# Mutational analysis of a minibinder against an archaeal peroxiredoxin

The target is peroxiredoxin from Candidatus Nanohaloarchaea.

Target sequence: MVEVGEKAPFFSEMKVGGESDEFVLERKLDFGPVVLAFFPAAFSSPCEEEFDKLKNLSKSLSRSQGHVVGVSADSPFCLEKFREDKEVDFDLVSDMGGRVSSSYGVKVDIPELGLYGVSNRSVFVLDAEGNVIFKWAAENPAEQPDMDRVRKEVKSLSR

Starting binder: PSKYDRARELLAIVQENGKYKNPRQKQIAQIIQRQLDEAAQKGDYDNDDLFDAIIEDLEEILQ

Predicted starting complex, target first:
């Protein structure tokens, strides 16, 4: 797993959201800190609940010049529908094949849900230079990140 | 009073006071105004997590 104090692995992948269908982490960081929110699967109940919280986090981060970016192994077509249905206002990155989740050390199998090669629910807070300042990963499928802690980590960077 | 109402009350005080420590605080207050207006337009008055974060930011401006 990527560690606090390390440079985050940079990547480019297909995304949904905004005017471009390409996500480039290095370019997103030009606009400020990034919260990478890895999640196992769109439309599952735990991810839908997490996304209500992520939407609030995204609104709060706009006051701190930070951005939420969701990442999952779902196809761009699945993520587009999910973004529309949940009225998500931030980018969702399609990590089909799990290249990004592997580079971050969060690629897992969840056999009890029939999910293989998906992203474990996790959060990485990146400063504008791409350094990892905070990380969290679920130890079981029911765990959710502490969104207040994530918000405060981003807020500490806008000093 | 609801957390939405508390957030509106604090925003009114911040905007009436007008004593921002820097231009960024004024921008934050303007963003908060839009976010509270959107919540009201959608009838989203029970979103306490959103309003708690807004209240915290407004209290910081008033410090």

All structures and binding changes described here come from computational prediction, and none has been measured in the laboratory.

## 1. D49S/A53M/E60K

The D49S/A53M/E60K mutant should bind far less avidly than the starting design, the initial baseline. Beforehand, binder D49 grazes target N56, A53 rests against target R151, and E60 forms a salt bridge with target K155. The mutant cannot be placed reliably on the target. Repulsion from the new lysine and crowding by the methionine are both plausible causes.

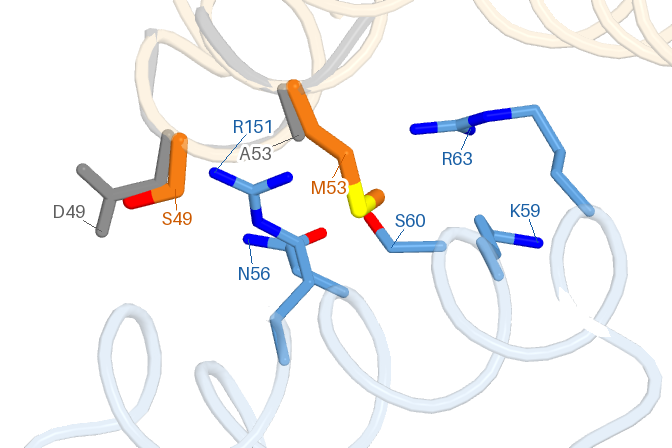
A53M and D49S overlaid on the baseline pose near target N56 and R151, with old side chains gray, new ones orange and target residues blue. The close-ups each come from a single predicted structure, whose polar contacts are dashed; some don't hold up in repeat predictions, and the text doesn't count them.

## 2. R24Y/I28W/I31Y/D57L

Predicted binding strength for R24Y/I28W/I31Y/D57L is much lower than for the baseline. All four original residues meet target R63: binder R24 hydrogen-bonds to its backbone, I28 and I31 lie against it, and D57 pairs with its charge. No dependable complex emerges, perhaps because the aromatic rings crowd this arginine while leucine removes its acidic partner.

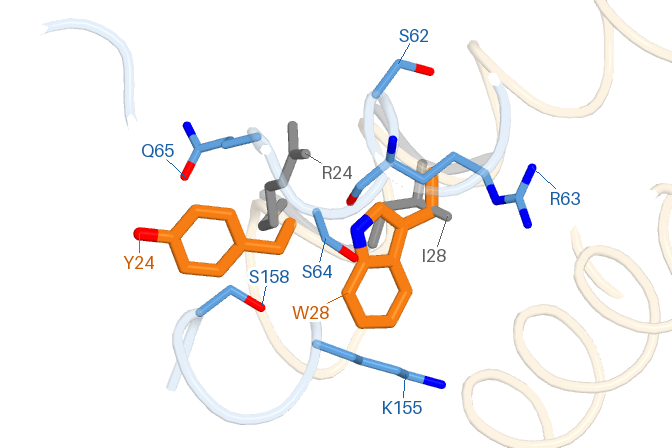
R24Y and I28W overlaid on the baseline pose near target S62, R63 and Q65.

## 3. E38Y/K42Y/L50S

If E38Y/K42Y/L50S is made, the binder is expected to bind far worse. In the baseline, target K59 has a salt bridge to binder E38 and nonpolar contact with L50, while binder K42 only brushes target E87. The mutant's position is uncertain, possibly because K59 loses both its countercharge and its hydrophobic cover.

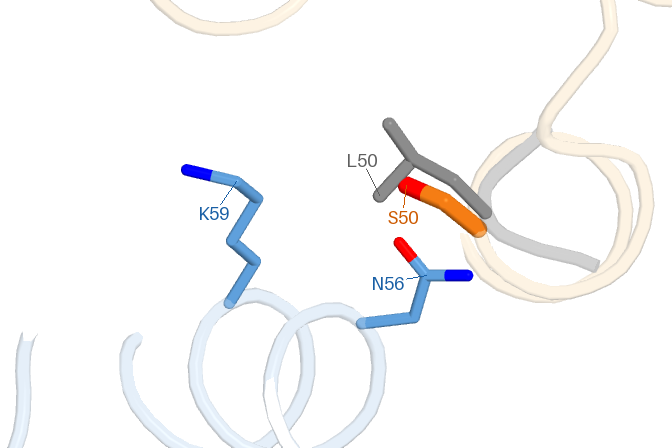
L50S overlaid on the baseline pose near target N56 and K59.

## 4. I32E/E60Y

When I32E/E60Y is introduced, modelled binding declines sharply. Binder I32 originally sits against target R63, and E60 pairs with target K155. The mutant has no well-defined binding mode. Glutamate may be a poor substitute for nonpolar packing even beside an arginine, and tyrosine cannot sustain the salt bridge.

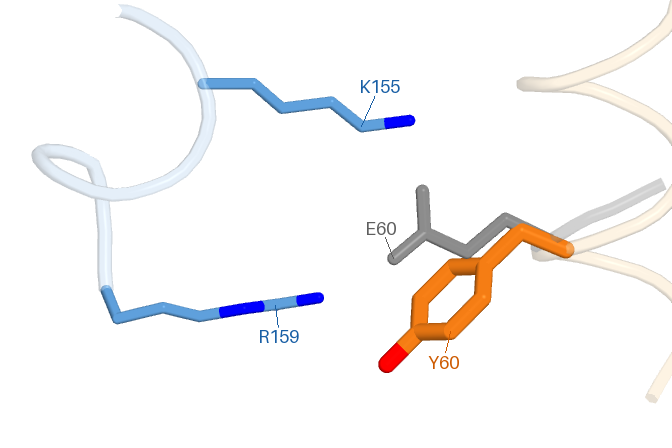
E60Y overlaid on the baseline pose near target K155 and R159.

## 5. I31L/D49E/I54M/E60D

The predicted consequence of I31L/D49E/I54M/E60D is strengthened binding, and this mutant becomes the baseline. Binder L31 keeps the packing against target R63, and D60 keeps the salt bridge to target K155. Binder M54 remains marginal to R63, while E49 skims target K53 as well as N56. Each mutation preserves charge or nonpolar character, but the nearly unchanged contacts do not explain the gain.

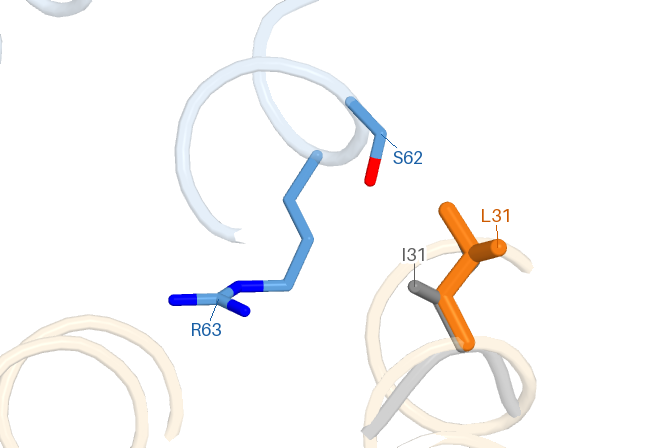
I31L beside target S62 and R63.

## 6. R24Q/A53S/M54I/D60E

The R24Q/A53S/M54I/D60E mutant should bind less avidly than the baseline. Binder R24 hydrogen-bonds to the backbone of target R63 and leans on target Q65, whereas the shorter Q24 makes no lasting contact. Binder S53 adds a hydrogen bond to R63, and the two reversions leave their contacts intact. Losing the arginine's reach may outweigh the added bond, although no mutation is tested alone.

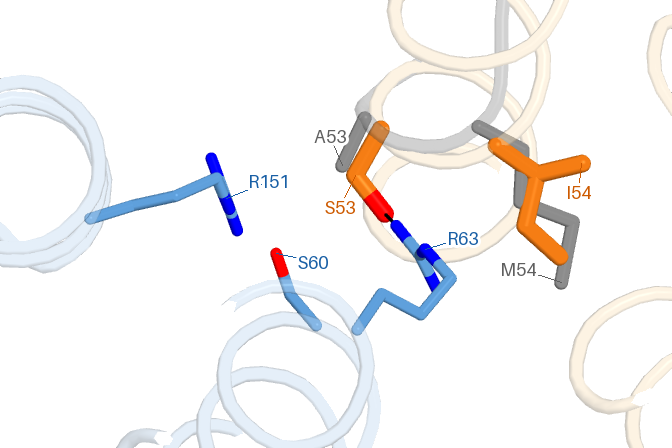
A53S and M54I beside target S60, R63 and R151.

## 7. L31I/L50Y

Computed binding strength for L31I/L50Y is higher than for the baseline, and both mutations are carried forward. Binder position 31 contacts target R63 with either side chain. Binder Y50 lies against target N56 and K59, where leucine covers only K59. The broader aromatic surface is a likely contributor, though the accompanying reversion may also matter.

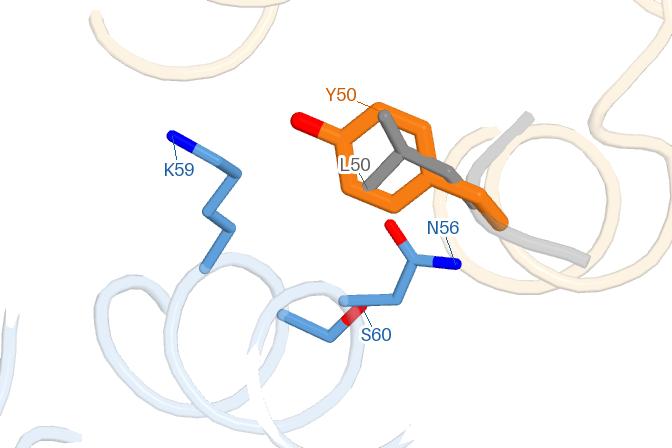
L50Y beside target N56, K59 and S60.

## 8. R24M/Y50A

If R24M/Y50A is made, the binder is predicted to bind much worse. Binder M24, which has no side-chain hydrogen-bond donor, loses the contacts with the target R63 backbone and Q65. Binder A50 gives up target K59 and scarcely reaches N56. The interface thus appears to loosen at two separate places.

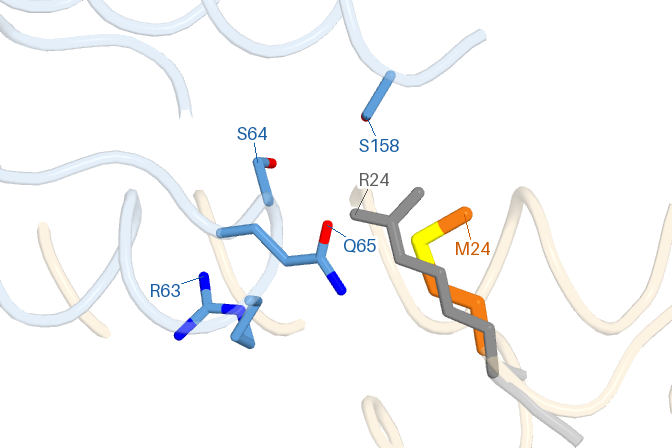
R24M beside target R63, S64 and Q65.

## 9. E38D/N47M/Y50S/M54E

When E38D/N47M/Y50S/M54E is introduced, predicted binding falls steeply, and no trustworthy arrangement is found. Aspartate shortens the acid that pairs with target K59, methionine cannot reproduce the asparagine's hydrogen bonding to target N56, and serine removes the ring covering both. Binder position 54, at the fringe of target R63, also turns from nonpolar to charged. Any of these could contribute.

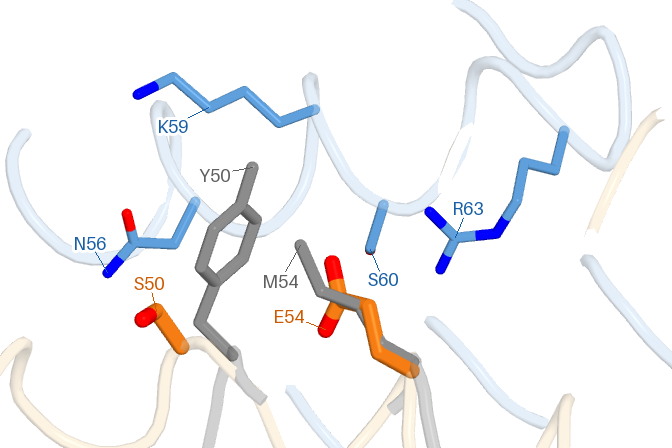
Y50S and M54E beside target N56, K59 and R63.

## 10. Q35N/Y50F

The expected consequence of Q35N/Y50F is greatly weakened binding. Binder Q35 hydrogen-bonds to target S62, R63 and the K59 backbone, while Y50 covers target N56 and K59. Although only a methylene group and a hydroxyl are removed, the mutant no longer docks convincingly. Asparagine may be too short to span the network, but a role for the tyrosine hydroxyl cannot be excluded.

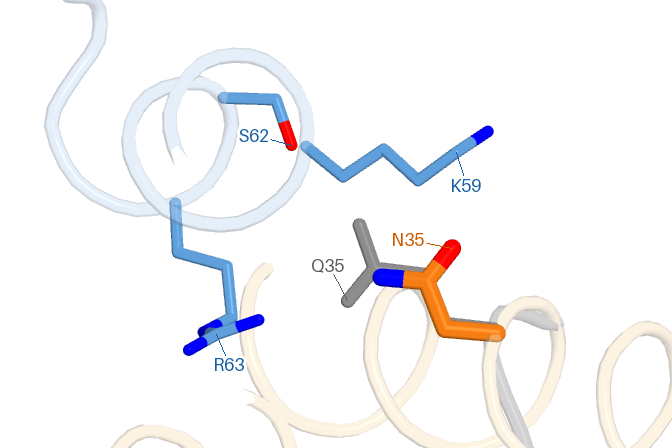
Q35N overlaid on the baseline pose near target K59, S62 and R63.

## 11. P1M/I31L/R34D

The P1M/I31L/R34D mutant should bind more avidly, and it becomes the new baseline. Binder positions 1 and 34 make no persistent target contact before or after, and L31 still meets target R63. Elsewhere, binder Q35 gains packing against target K59, while binder E49 now lies near the like charges of target D146 and D148. R34D might improve long-range attraction to this largely basic site, but the contacts do not identify a cause.

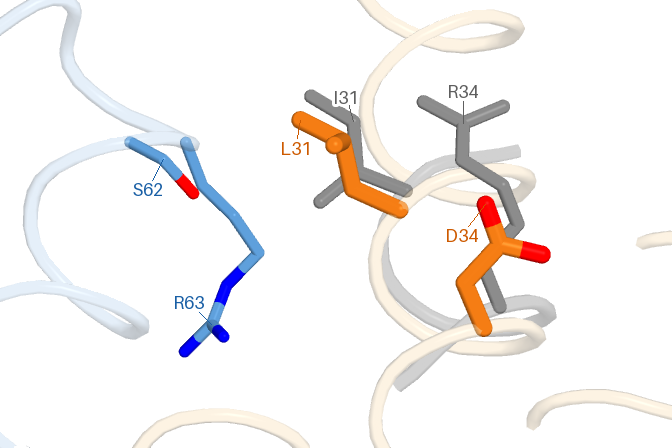
I31L and R34D near target S62 and R63.

## 12. E49M/E56F

Predicted binding strength for E49M/E56F is far below the baseline's, and the bound geometry is unresolved. Binder E49 hydrogen-bonds to the backbone of target D148 despite the nearby negative charges, and binder E56 forms salt bridges with target R151 and K155. Losing these polar interactions probably costs more than any relief from repulsion returns.

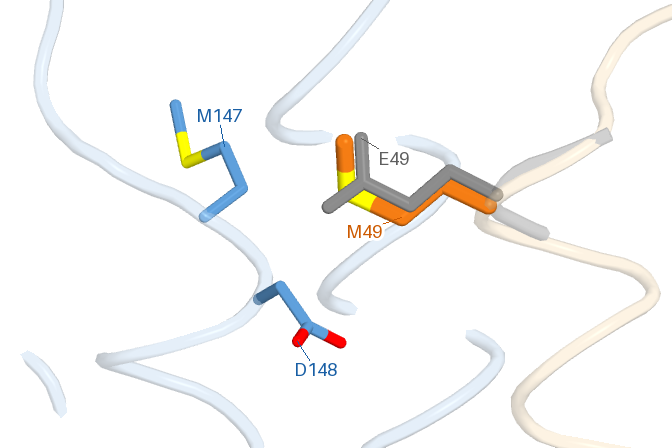
E49M overlaid on the baseline pose near target M147 and D148.

## 13. I28K/N47Q

If I28K/N47Q is made, the binder is expected to bind far worse. In the baseline, binder I28 flanks target R63, and loop residue N47 hydrogen-bonds to target N56. The mutant yields no reliable complex. Lysine may repel the arginine, and the longer glutamine may misalign the loop's hydrogen bond.

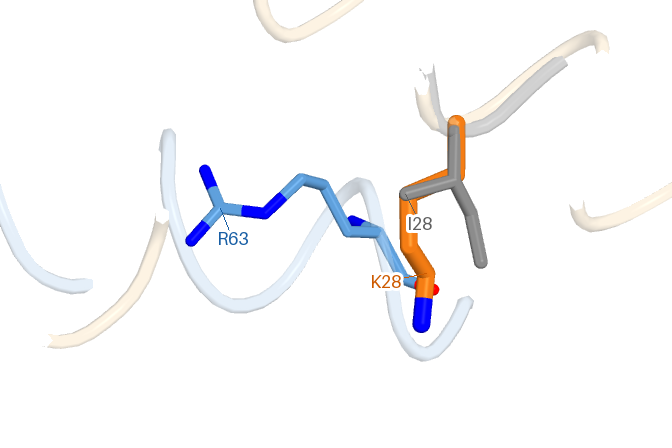
I28K overlaid on the baseline pose near target R63.

## 14. R24Y/I32Y/A53N/D57L

When R24Y/I32Y/A53N/D57L is introduced, computed binding drops markedly, leaving the binder's placement in doubt. As in mutant 2, the binder loses the arginine that bonds to the backbone of target S62 and R63, and the aspartate that bridges target R63 and K155. Larger side chains at binder positions 32 and 53 may also disturb packing against target R63 and R151, respectively.

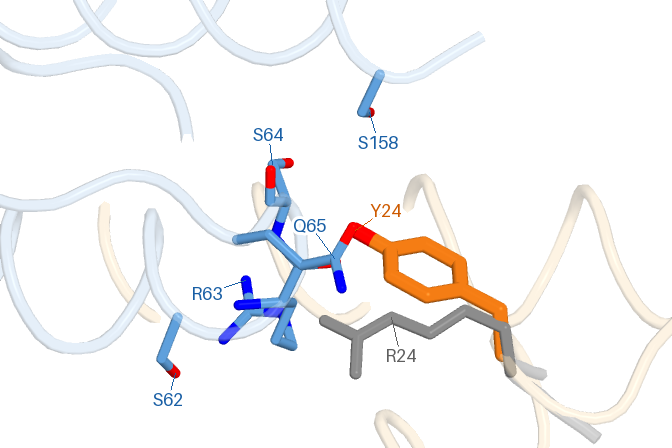
R24Y overlaid on the baseline pose near target S62, R63 and Q65.

## 15. I28F/L31Y/Q35K

The modelled consequence of I28F/L31Y/Q35K is much weaker binding. Binder I28 and L31 originally nestle against target R63, while Q35 hydrogen-bonds to it and to target K59 and S62. No clear binding mode remains. Rigid rings and an added positive charge may both be poorly accommodated around the arginine.

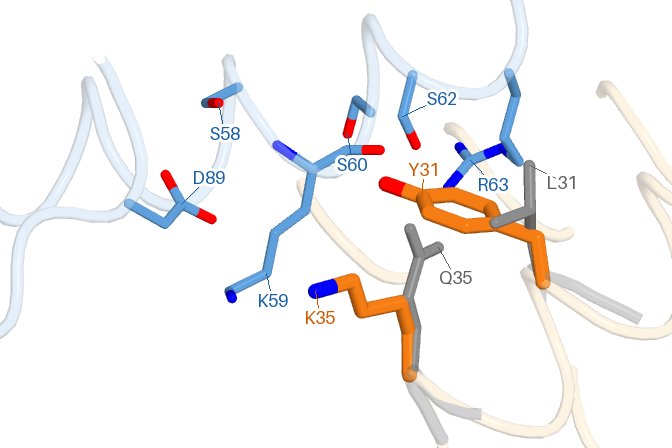
L31Y and Q35K overlaid on the baseline pose near target K59, S62 and R63.

## 16. N47Y/E49K/M54F/D60G

The N47Y/E49K/M54F/D60G mutant should bind far less avidly than the baseline. It replaces the binder's hydrogen-bond partners for target N56 and D148, removes the acid paired with target K155, and adds bulk near target R63. Glycine may also destabilize the third helix. Without a credible bound structure, these effects cannot be separated.

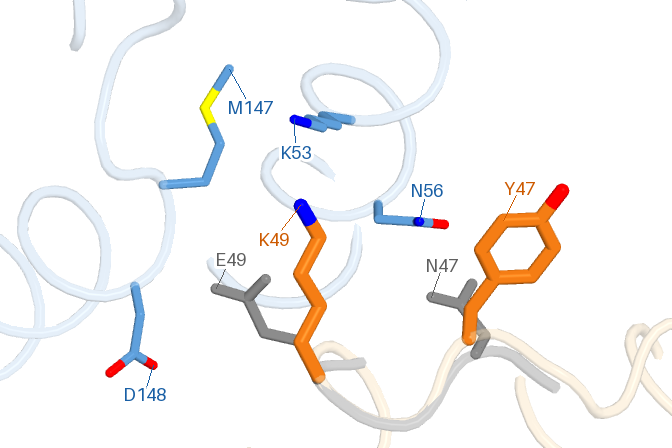
N47Y and E49K overlaid on the baseline pose near target K53, N56 and D148.

## Final design and target preferences

The best design is mutant 11, which is predicted to bind far better than the starting binder. It carries P1M/I31L/R34D/D49E/L50Y/I54M/E60D.

Final binder: MSKYDRARELLAIVQENGKYKNPRQKQIAQLIQDQLDEAAQKGDYDNDEYFDAMIEDLEDILQ

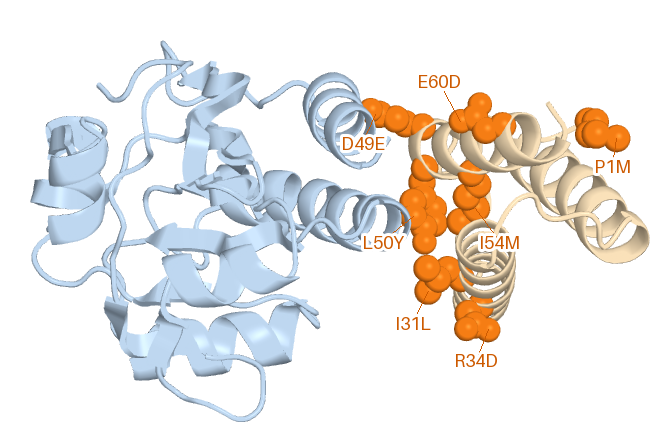
The final complex, with the target pale blue, the binder pale orange and side chains that differ from the start shown as orange spheres.

The predictions favor a binder that meets the target's basic side chains with both nonpolar packing and acidic partners. Because every mutant combines several changes, preferences at individual positions remain inferences.

On the binder's second helix, they favor aliphatic residues at 28, 31 and 32 around target R63, with either leucine or isoleucine at 31. Binder R24 and Q35 supply long hydrogen-bonding side chains that reach the target backbone, and E38 pairs with target K59. In the following loop, binder N47 provides a compact polar partner for target N56.

On the third helix, they favor tyrosine at 50 over target N56 and K59, and a small residue at 53 against target R151. Acids at binder positions 56, 57 and 60 engage the basic patch of target R63, R151 and K155, with either aspartate or glutamate forming the bridge at 60.

The changes to avoid, by these predictions, are aromatic or charged replacements in the aliphatic cluster, loss or reversal of the salt-bridging acids, small residues at 50, and substitutions of binder R24, Q35 or N47.